An exposed β-strand edge offers a binder backbone hydrogen bonds, but the side chains around it must be accommodated too. At this site on an acyl-CoA thioesterase from Gemmatimonadota, the strand carries both acidic and basic residues, and a hydrophobic helical surface lies beside it. All structures and binding effects here come from computation, with nothing measured.

Target sequence: MSFAKHGLQVFEIPITVQPEDIDDNDHVNNVVYLRWIFDVALAHWNVSAPPEMKQQYGWVATRHEIDYRREAVLGDAIVAHTWIGGVDSRRFERHTEIVRVSDDHVLARGKSLWTLLSRDTGRITRIPPEMIELFKAYMHQT

Starting minibinder, 65 residues: QDGEFYIASFIHVSENGNSATIDLTVFDDGSFRLKIDIYYDDKSERKEFLKVILEQYEKAIKFLR

Co-folded model of the target and the binder:
């Protein structure tokens, strides 16, 4: 059962499977799922953060855990759902589900640790409280 | 949990000291998990280093197929 069906707010984007995403076994190449996880994370940041914050800060992912559960094929309608499952002083623990629309099956689940960087210094920096407030609606204990 | 795990690890280190470990676990129900741990010594090359990591990731996956 996908996390979004429990009525909690998630950020989402639609995903269109491209022909070049398909491997020799006629399924979506597993590396593409990681790309989708990056895509929804970037979209969430870009929609939520004001331009000045995006100019001051960047993110680097330092850990990914991806559970591959079901294959996708060309023609599948897919949506990526993401939320934040944990916060420490410098990191978001981002959760992502890749869901097939036709049957609501979770195709993959991701957990990623994103570390905040100051663009001015190039160094890891603390997440400012106003940034936590921007994403608070998407913060859920999983 | 069925108690069966298969783990393979791949390591890449760049000339600039960036490194990544890719751990693969295969469960007996046919599902699998990839864990990718990345250490950046030089963050200016993040985009290029990530490309290399994805290539190693593809090799790891094709090994299972």
């Amino acid at each position: 059962m996908s996390f979004a069906k429990h009525g909690l707010q998630v950020f989402e984007i639609p995903i269109t499977v491209q022909p070049e995403d398909i491997d020799d076994n006629d399924h979506v190449n597993n590396v593409v799922y990681l790309r989708w996880i990056f895509d929804v994370a970037l979209a969430h940041w870009n929609v939520s953060a004001p331009p000045e914050m995006k100019q001051q800060y960047g993110w680097v992912a330092t850990r990914h855990e991806i559970d591959y559960r079901r294959e996708a094929v060309l023609g599948d309608a897919i949506v990526a759902h993401t939320w934040i499952g944990g916060v420490d002083s410098r990191r978001f623990e981002r959760h992502t589900e890749i869901v097939r629309v036709s049957d609501d099956h979770v195709l993959a689940r991701g957990k990623s640790l994103w570390t905040l960087l100051s663009r001015d210094t190039g160094r890891i920096t603390r997440i400012p409280p106003e940034m936590i407030e921007l994403f608070k609606a998407y913060m859920h204990q999983t | 949990q069925d108690g069966e795990f298969y783990i393979a690890s791949f390591i890449h280190v760049s000339e600039n000291g960036n490194s990544a470990t890719i751990d693969l676990t295969v469960f007996d129900d046919g599902s699998f998990r990839l864990k990718i741990d990345i250490y950046y010594d030089d963050k200016s090359e993040r985009k290029e280093f990530l490309k290399v990591i994805l290539e190693q990731y593809e090799k790891a996956i094709k090994f299972l197929r």

The binder's third strand pairs with the target's backbone at T62, H64, I66 and Y68, while its helix lies across target V31, L34 and F38. Each design edits the best design so far, and edits are carried forward only where stated.

## Design 1: F32→K and K43→V

The double mutant looks like an improvement in predicted binding, and both edits are carried forward. On the pairing strand, lysine keeps phenylalanine's backbone hydrogen bond and contact with target Y68. In the loop after the strand, K43 only grazes target G122, whereas valine rests against target L117. Binder E58 loses contact with target V31, and binder R65 loses its salt bridge to target E71. The new hydrophobic contact may help, but neither edit can be credited alone.

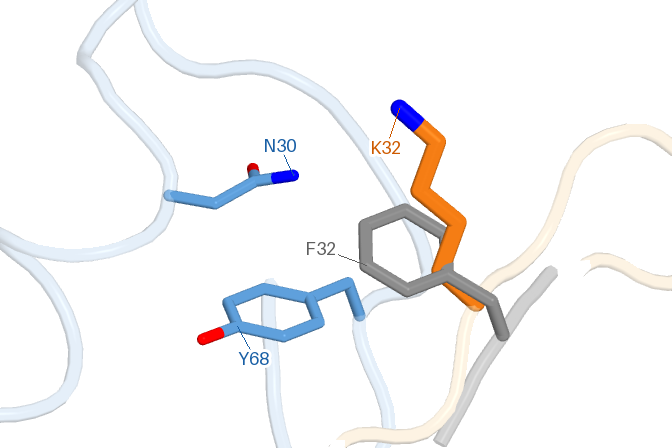
F32→K near target N30 and Y68, with the old side chain gray, the new one orange and target residues blue. Each close-up shows one of several predicted models, with close polar atoms joined by dashes; the discussion ignores those that don't recur across predictions.

## Design 2: K32→R

The predicted effect of K32→R on binding is neutral. Arginine keeps the same backbone bond and contact with target Y68, so either long, positive side chain seems acceptable. Lysine stays.

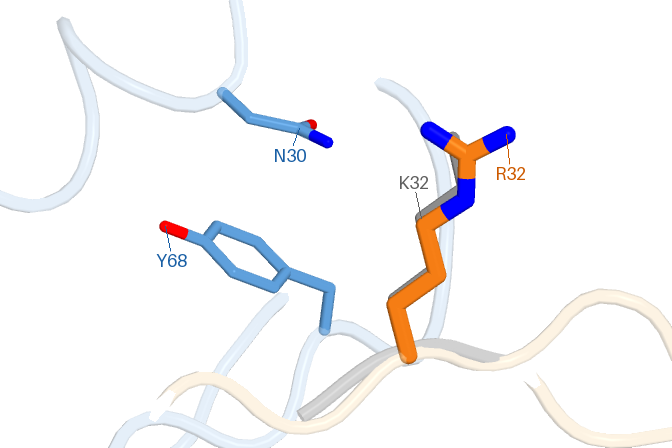
K32→R beside target N30 and Y68.

## Design 3: L54→V

Against the best design so far, L54→V is predicted to leave binding about unchanged. Leucine in the binder's helix sits against target V31 and L34, which the shorter valine scarcely reaches. Binder Y57 and E58 gain contacts with target N30 and V31 respectively, perhaps compensating.

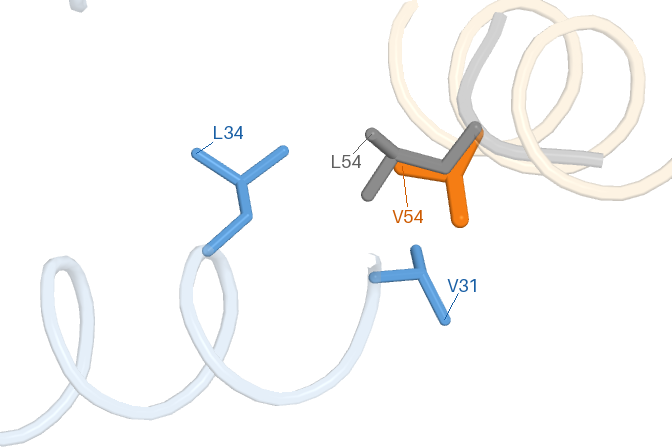
L54→V opposite target V31 and L34.

## Design 4: V43→Q and R46→F

This mutant looks like a large step backward in predicted binding. Beforehand, loop residue V43 touches target L117, and helix residue R46 lies against target V60 and L117, near the like charge of target R119. The mutant cannot be placed reliably on the target, so there are no new contacts to explain the loss or assign it to either edit.

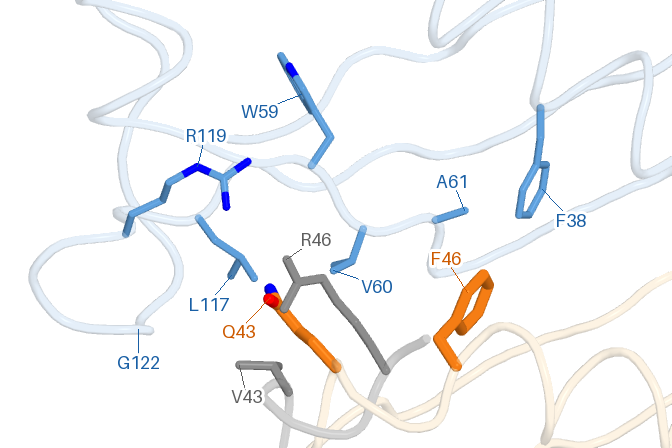
V43→Q and R46→F with target F38, W59, V60, A61, L117, R119 and G122.

## Design 5: I61→F

The computed effect of I61→F on binding is positive, and the edit is kept. Isoleucine, late in the helix, has no consistent partner, while phenylalanine reaches target N30 and Y68. Binder Y57 also gains contact with target N30 and a hydrogen bond to the backbone of target V31. The larger ring plausibly fills space that isoleucine leaves open.

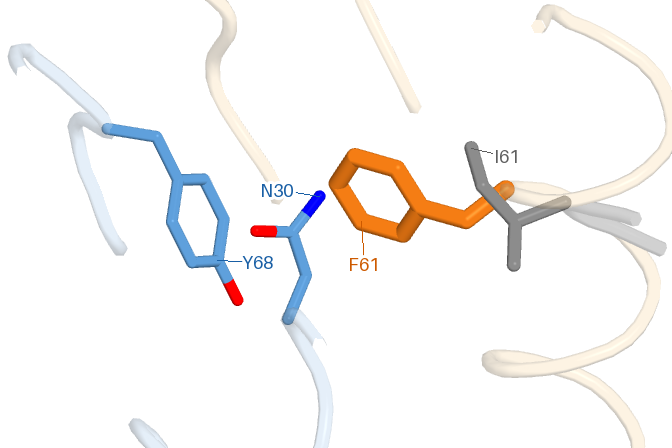
I61→F beside target N30 and Y68.

## Design 6: R33→K

Compared with the best design so far, R33→K is predicted to make a poorer binder. Arginine on the pairing strand lies along target D67 and forms a salt bridge with it. Lysine only brushes target E65, I66 and D67. Charge alone appears insufficient, perhaps because arginine's reach and forked guanidinium group suit the carboxylate better.

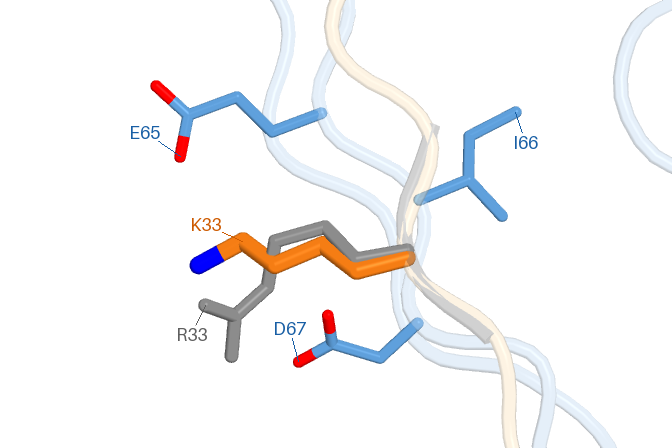
R33→K opposite target E65, I66 and D67.

## Design 7: R46→A and F61→L

In the prediction, this pair of helix edits looks like a step backward. Alanine still touches target V60 and removes a positive charge near target R119. Leucine meets target V31 but gives up the ring's contacts with target N30 and Y68, and binder Y57 loses its hold on N30 too. Losing the ring is a plausible cause, though the two effects are not separated.

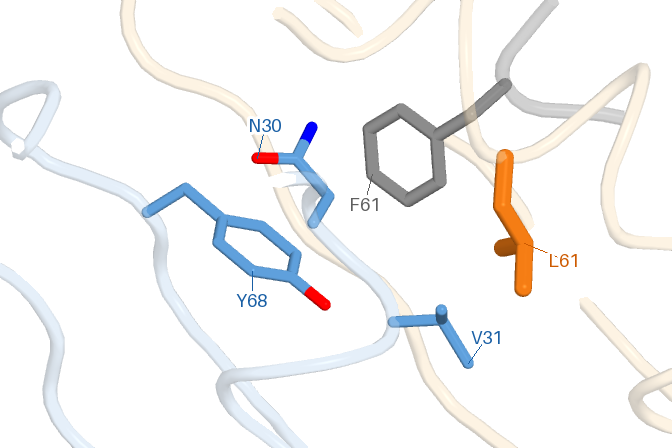
F61→L among target N30, V31 and Y68.

## Design 8: Y57→V

The modelled effect of Y57→V on binding is strongly positive, and valine is carried forward. The helix tyrosine touches target N30 and V31 and hydrogen-bonds to their backbones and to target Y68. Valine keeps only the V31 contact, while binder I36 gains one with target H64.

The contacts alone do not explain so large a gain. A compact side chain may let helix and strand settle better, and interface hydrogen bonds do not always repay the cost of stripping water from polar groups.

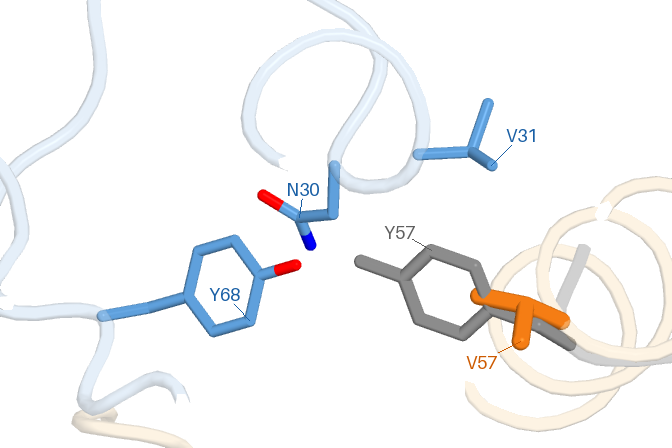
Y57→V near target N30, V31 and Y68.

## Design 9: D37→E and K47→Q

Against the best design so far, these edits are expected to leave binding much the same. Glutamate on the strand preserves aspartate's contact and salt bridge with target R63. Helix position 47 has no lasting target contact with either side chain.

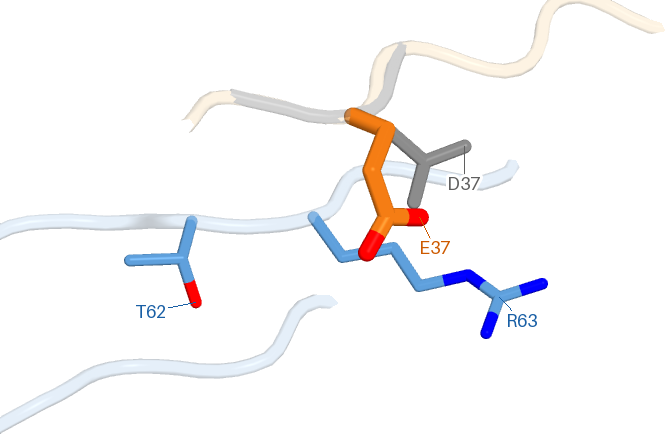
D37→E beside target T62 and R63.

## Design 10: I38→G

The I38→G mutant looks like a setback for computed binding. Glycine retains the backbone hydrogen bond to target T62 but loses isoleucine's side-chain contact there. New contacts, including binder Y40 against T62, apparently do not compensate. Glycine's flexibility may also weaken the strand.

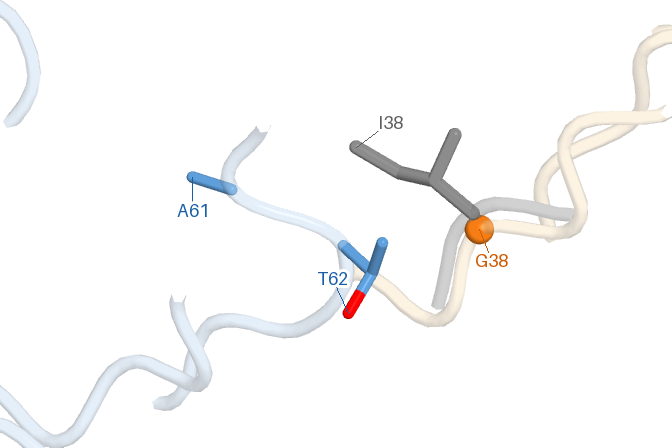
I38→G next to target A61 and T62.

## Design 11: K32→N

The predicted effect of K32→N on binding is strongly negative. In the best design so far, K32 now forms a salt bridge with target E71. Asparagine keeps both interactions with target Y68 but loses that bridge, and the one between binder R33 and target D67 goes as well. A short, neutral side chain probably serves this acidic end of the site poorly.

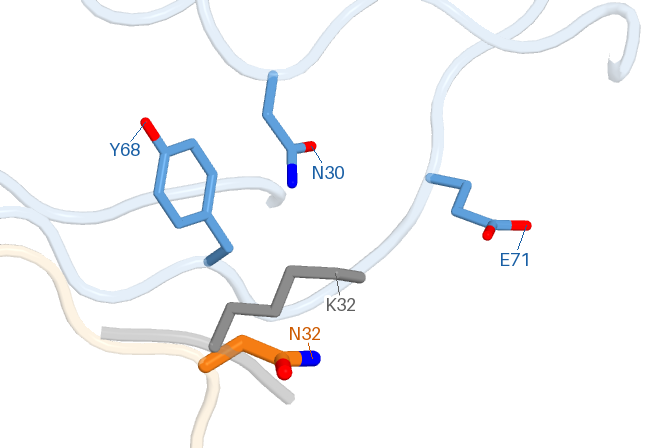
K32→N with target N30, Y68 and E71.

## Design 12: Q1→M

Relative to the best design so far, Q1→M is predicted to leave binding essentially unchanged. Neither residue engages the target consistently from the binder's N-terminus, which fits the result.

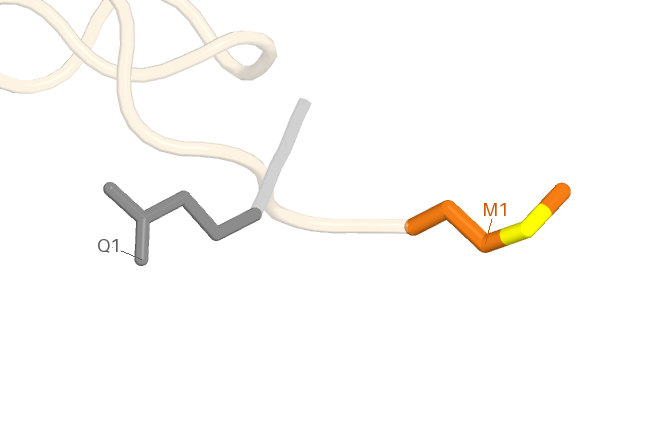
Q1→M, with the old binder overlaid on the new pose and no target residue near enough to draw.

## Design 13: D37→E

Honestly, D37→E alone looks like a wash in the prediction. As in design 9, the contact and salt bridge with target R63 survive. The flexible arginine presumably accommodates either length of acid.

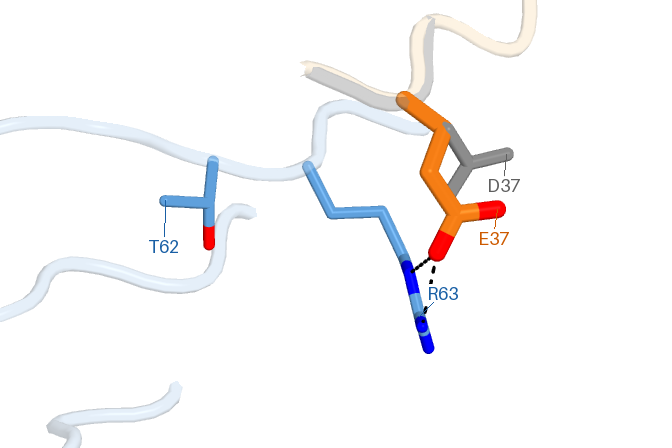
D37→E opposite target T62 and R63.

## Design 14: F5→L

The computed effect of F5→L on binding is neutral. This loop position has no regular target partner before or after, so its ring seems dispensable to the interface.

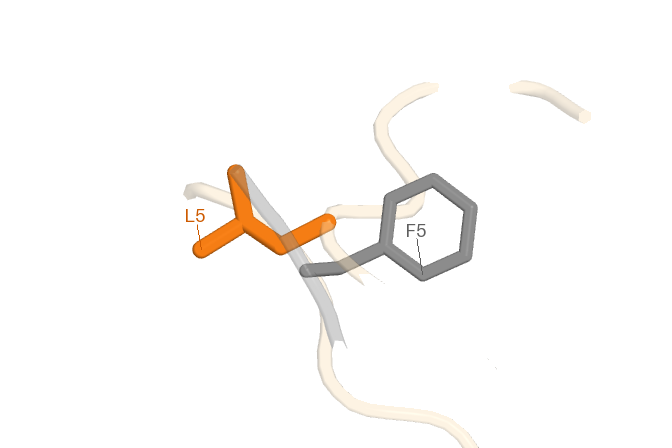
F5→L, with no target residue close enough to show.

## Design 15: K32→H and L34→I

Against the best design so far, these strand edits are predicted to give a poorer binder. Both backbone bonds survive. Histidine still touches target Y68 and adds a hydrogen bond to target N30, but lacks the bridge to target E71. At binder position 34, side-chain contact shifts from target I66 to Y68. Histidine is mostly uncharged, so the loss echoes design 11, although isoleucine may contribute.

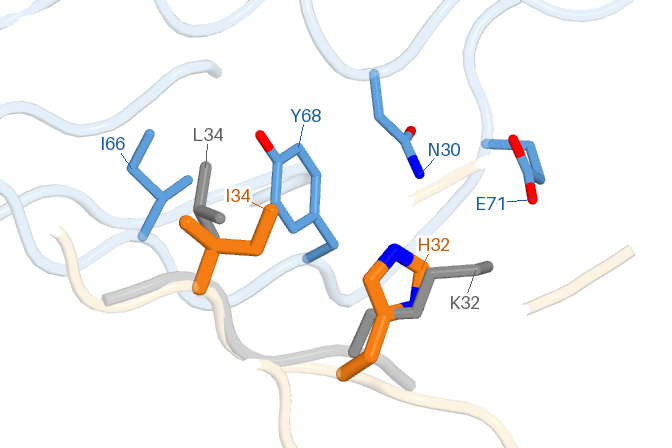
K32→H and L34→I with target N30, I66, Y68 and E71.

## Design 16: T25→D

The effect of T25→D on modelled binding is neutral. On the binder's second strand, neither side chain holds a target contact, so the added charge probably has little to act on.

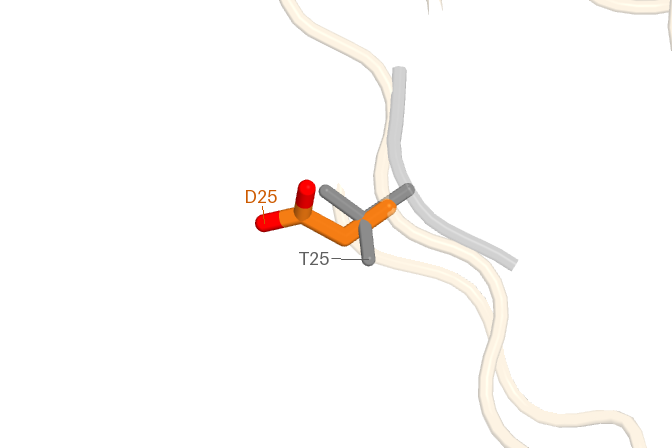
T25→D, with no target residue within drawing range.

## Design 17: F61→R

Set against the best design so far, F61→R is predicted to make a much poorer binder. Arginine touches target N29 in place of N30 and Y68. Together with designs 5 and 7, this suggests that a flat, nonpolar ring suits this helix position better than a flexible, charged chain.

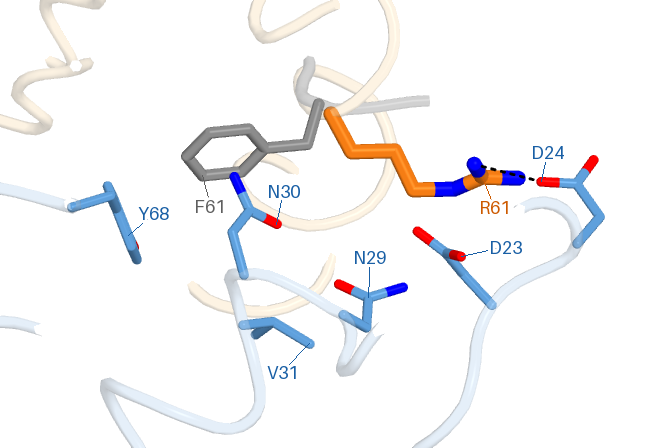
F61→R among target D23, D24, N29, N30, V31 and Y68.

## What this target wants

The best design overall is design 8, carrying F32→K, K43→V, Y57→V and I61→F. It is predicted to bind far better than the start, and its interface is modelled with confidence.

Final sequence: QDGEFYIASFIHVSENGNSATIDLTVFDDGSKRLKIDIYYDDVSERKEFLKVILEQVEKAFKFLR

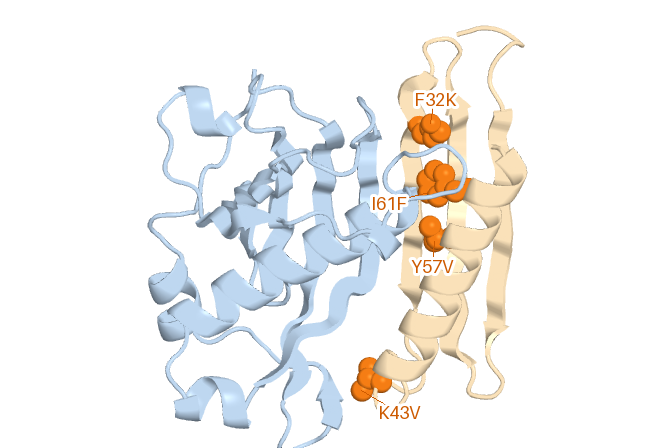
The final complex, with the target pale blue, the binder pale orange and side chains that differ from the start as orange spheres.

The predictions favor a strand paired to the target through binder positions 32, 34, 36 and 38, with hydrophobic side chains retained at the last three. Its charges complement the target's: lysine at 32 for E71 (arginine does as well in an earlier design), arginine at 33 for D67, and either acid at 37 for R63.

On the helix, they favor compact valine at 57 against target V31 and an aromatic ring at 61 against target N30 and Y68. Binder L50 and L54 cover target F38, V31 and L34, with valine tolerated at 54, while binder Y40 and R46 cover target V60.

They disfavor asparagine at 32, lysine at 33, glycine at 38, tyrosine at 57 and arginine at 61. V43→Q with R46→F, R46→A with F61→L, and K32→H with L34→I are disfavored as pairs. The edits tried away from the interface, at 1, 5, 25 and 47, make little predicted difference.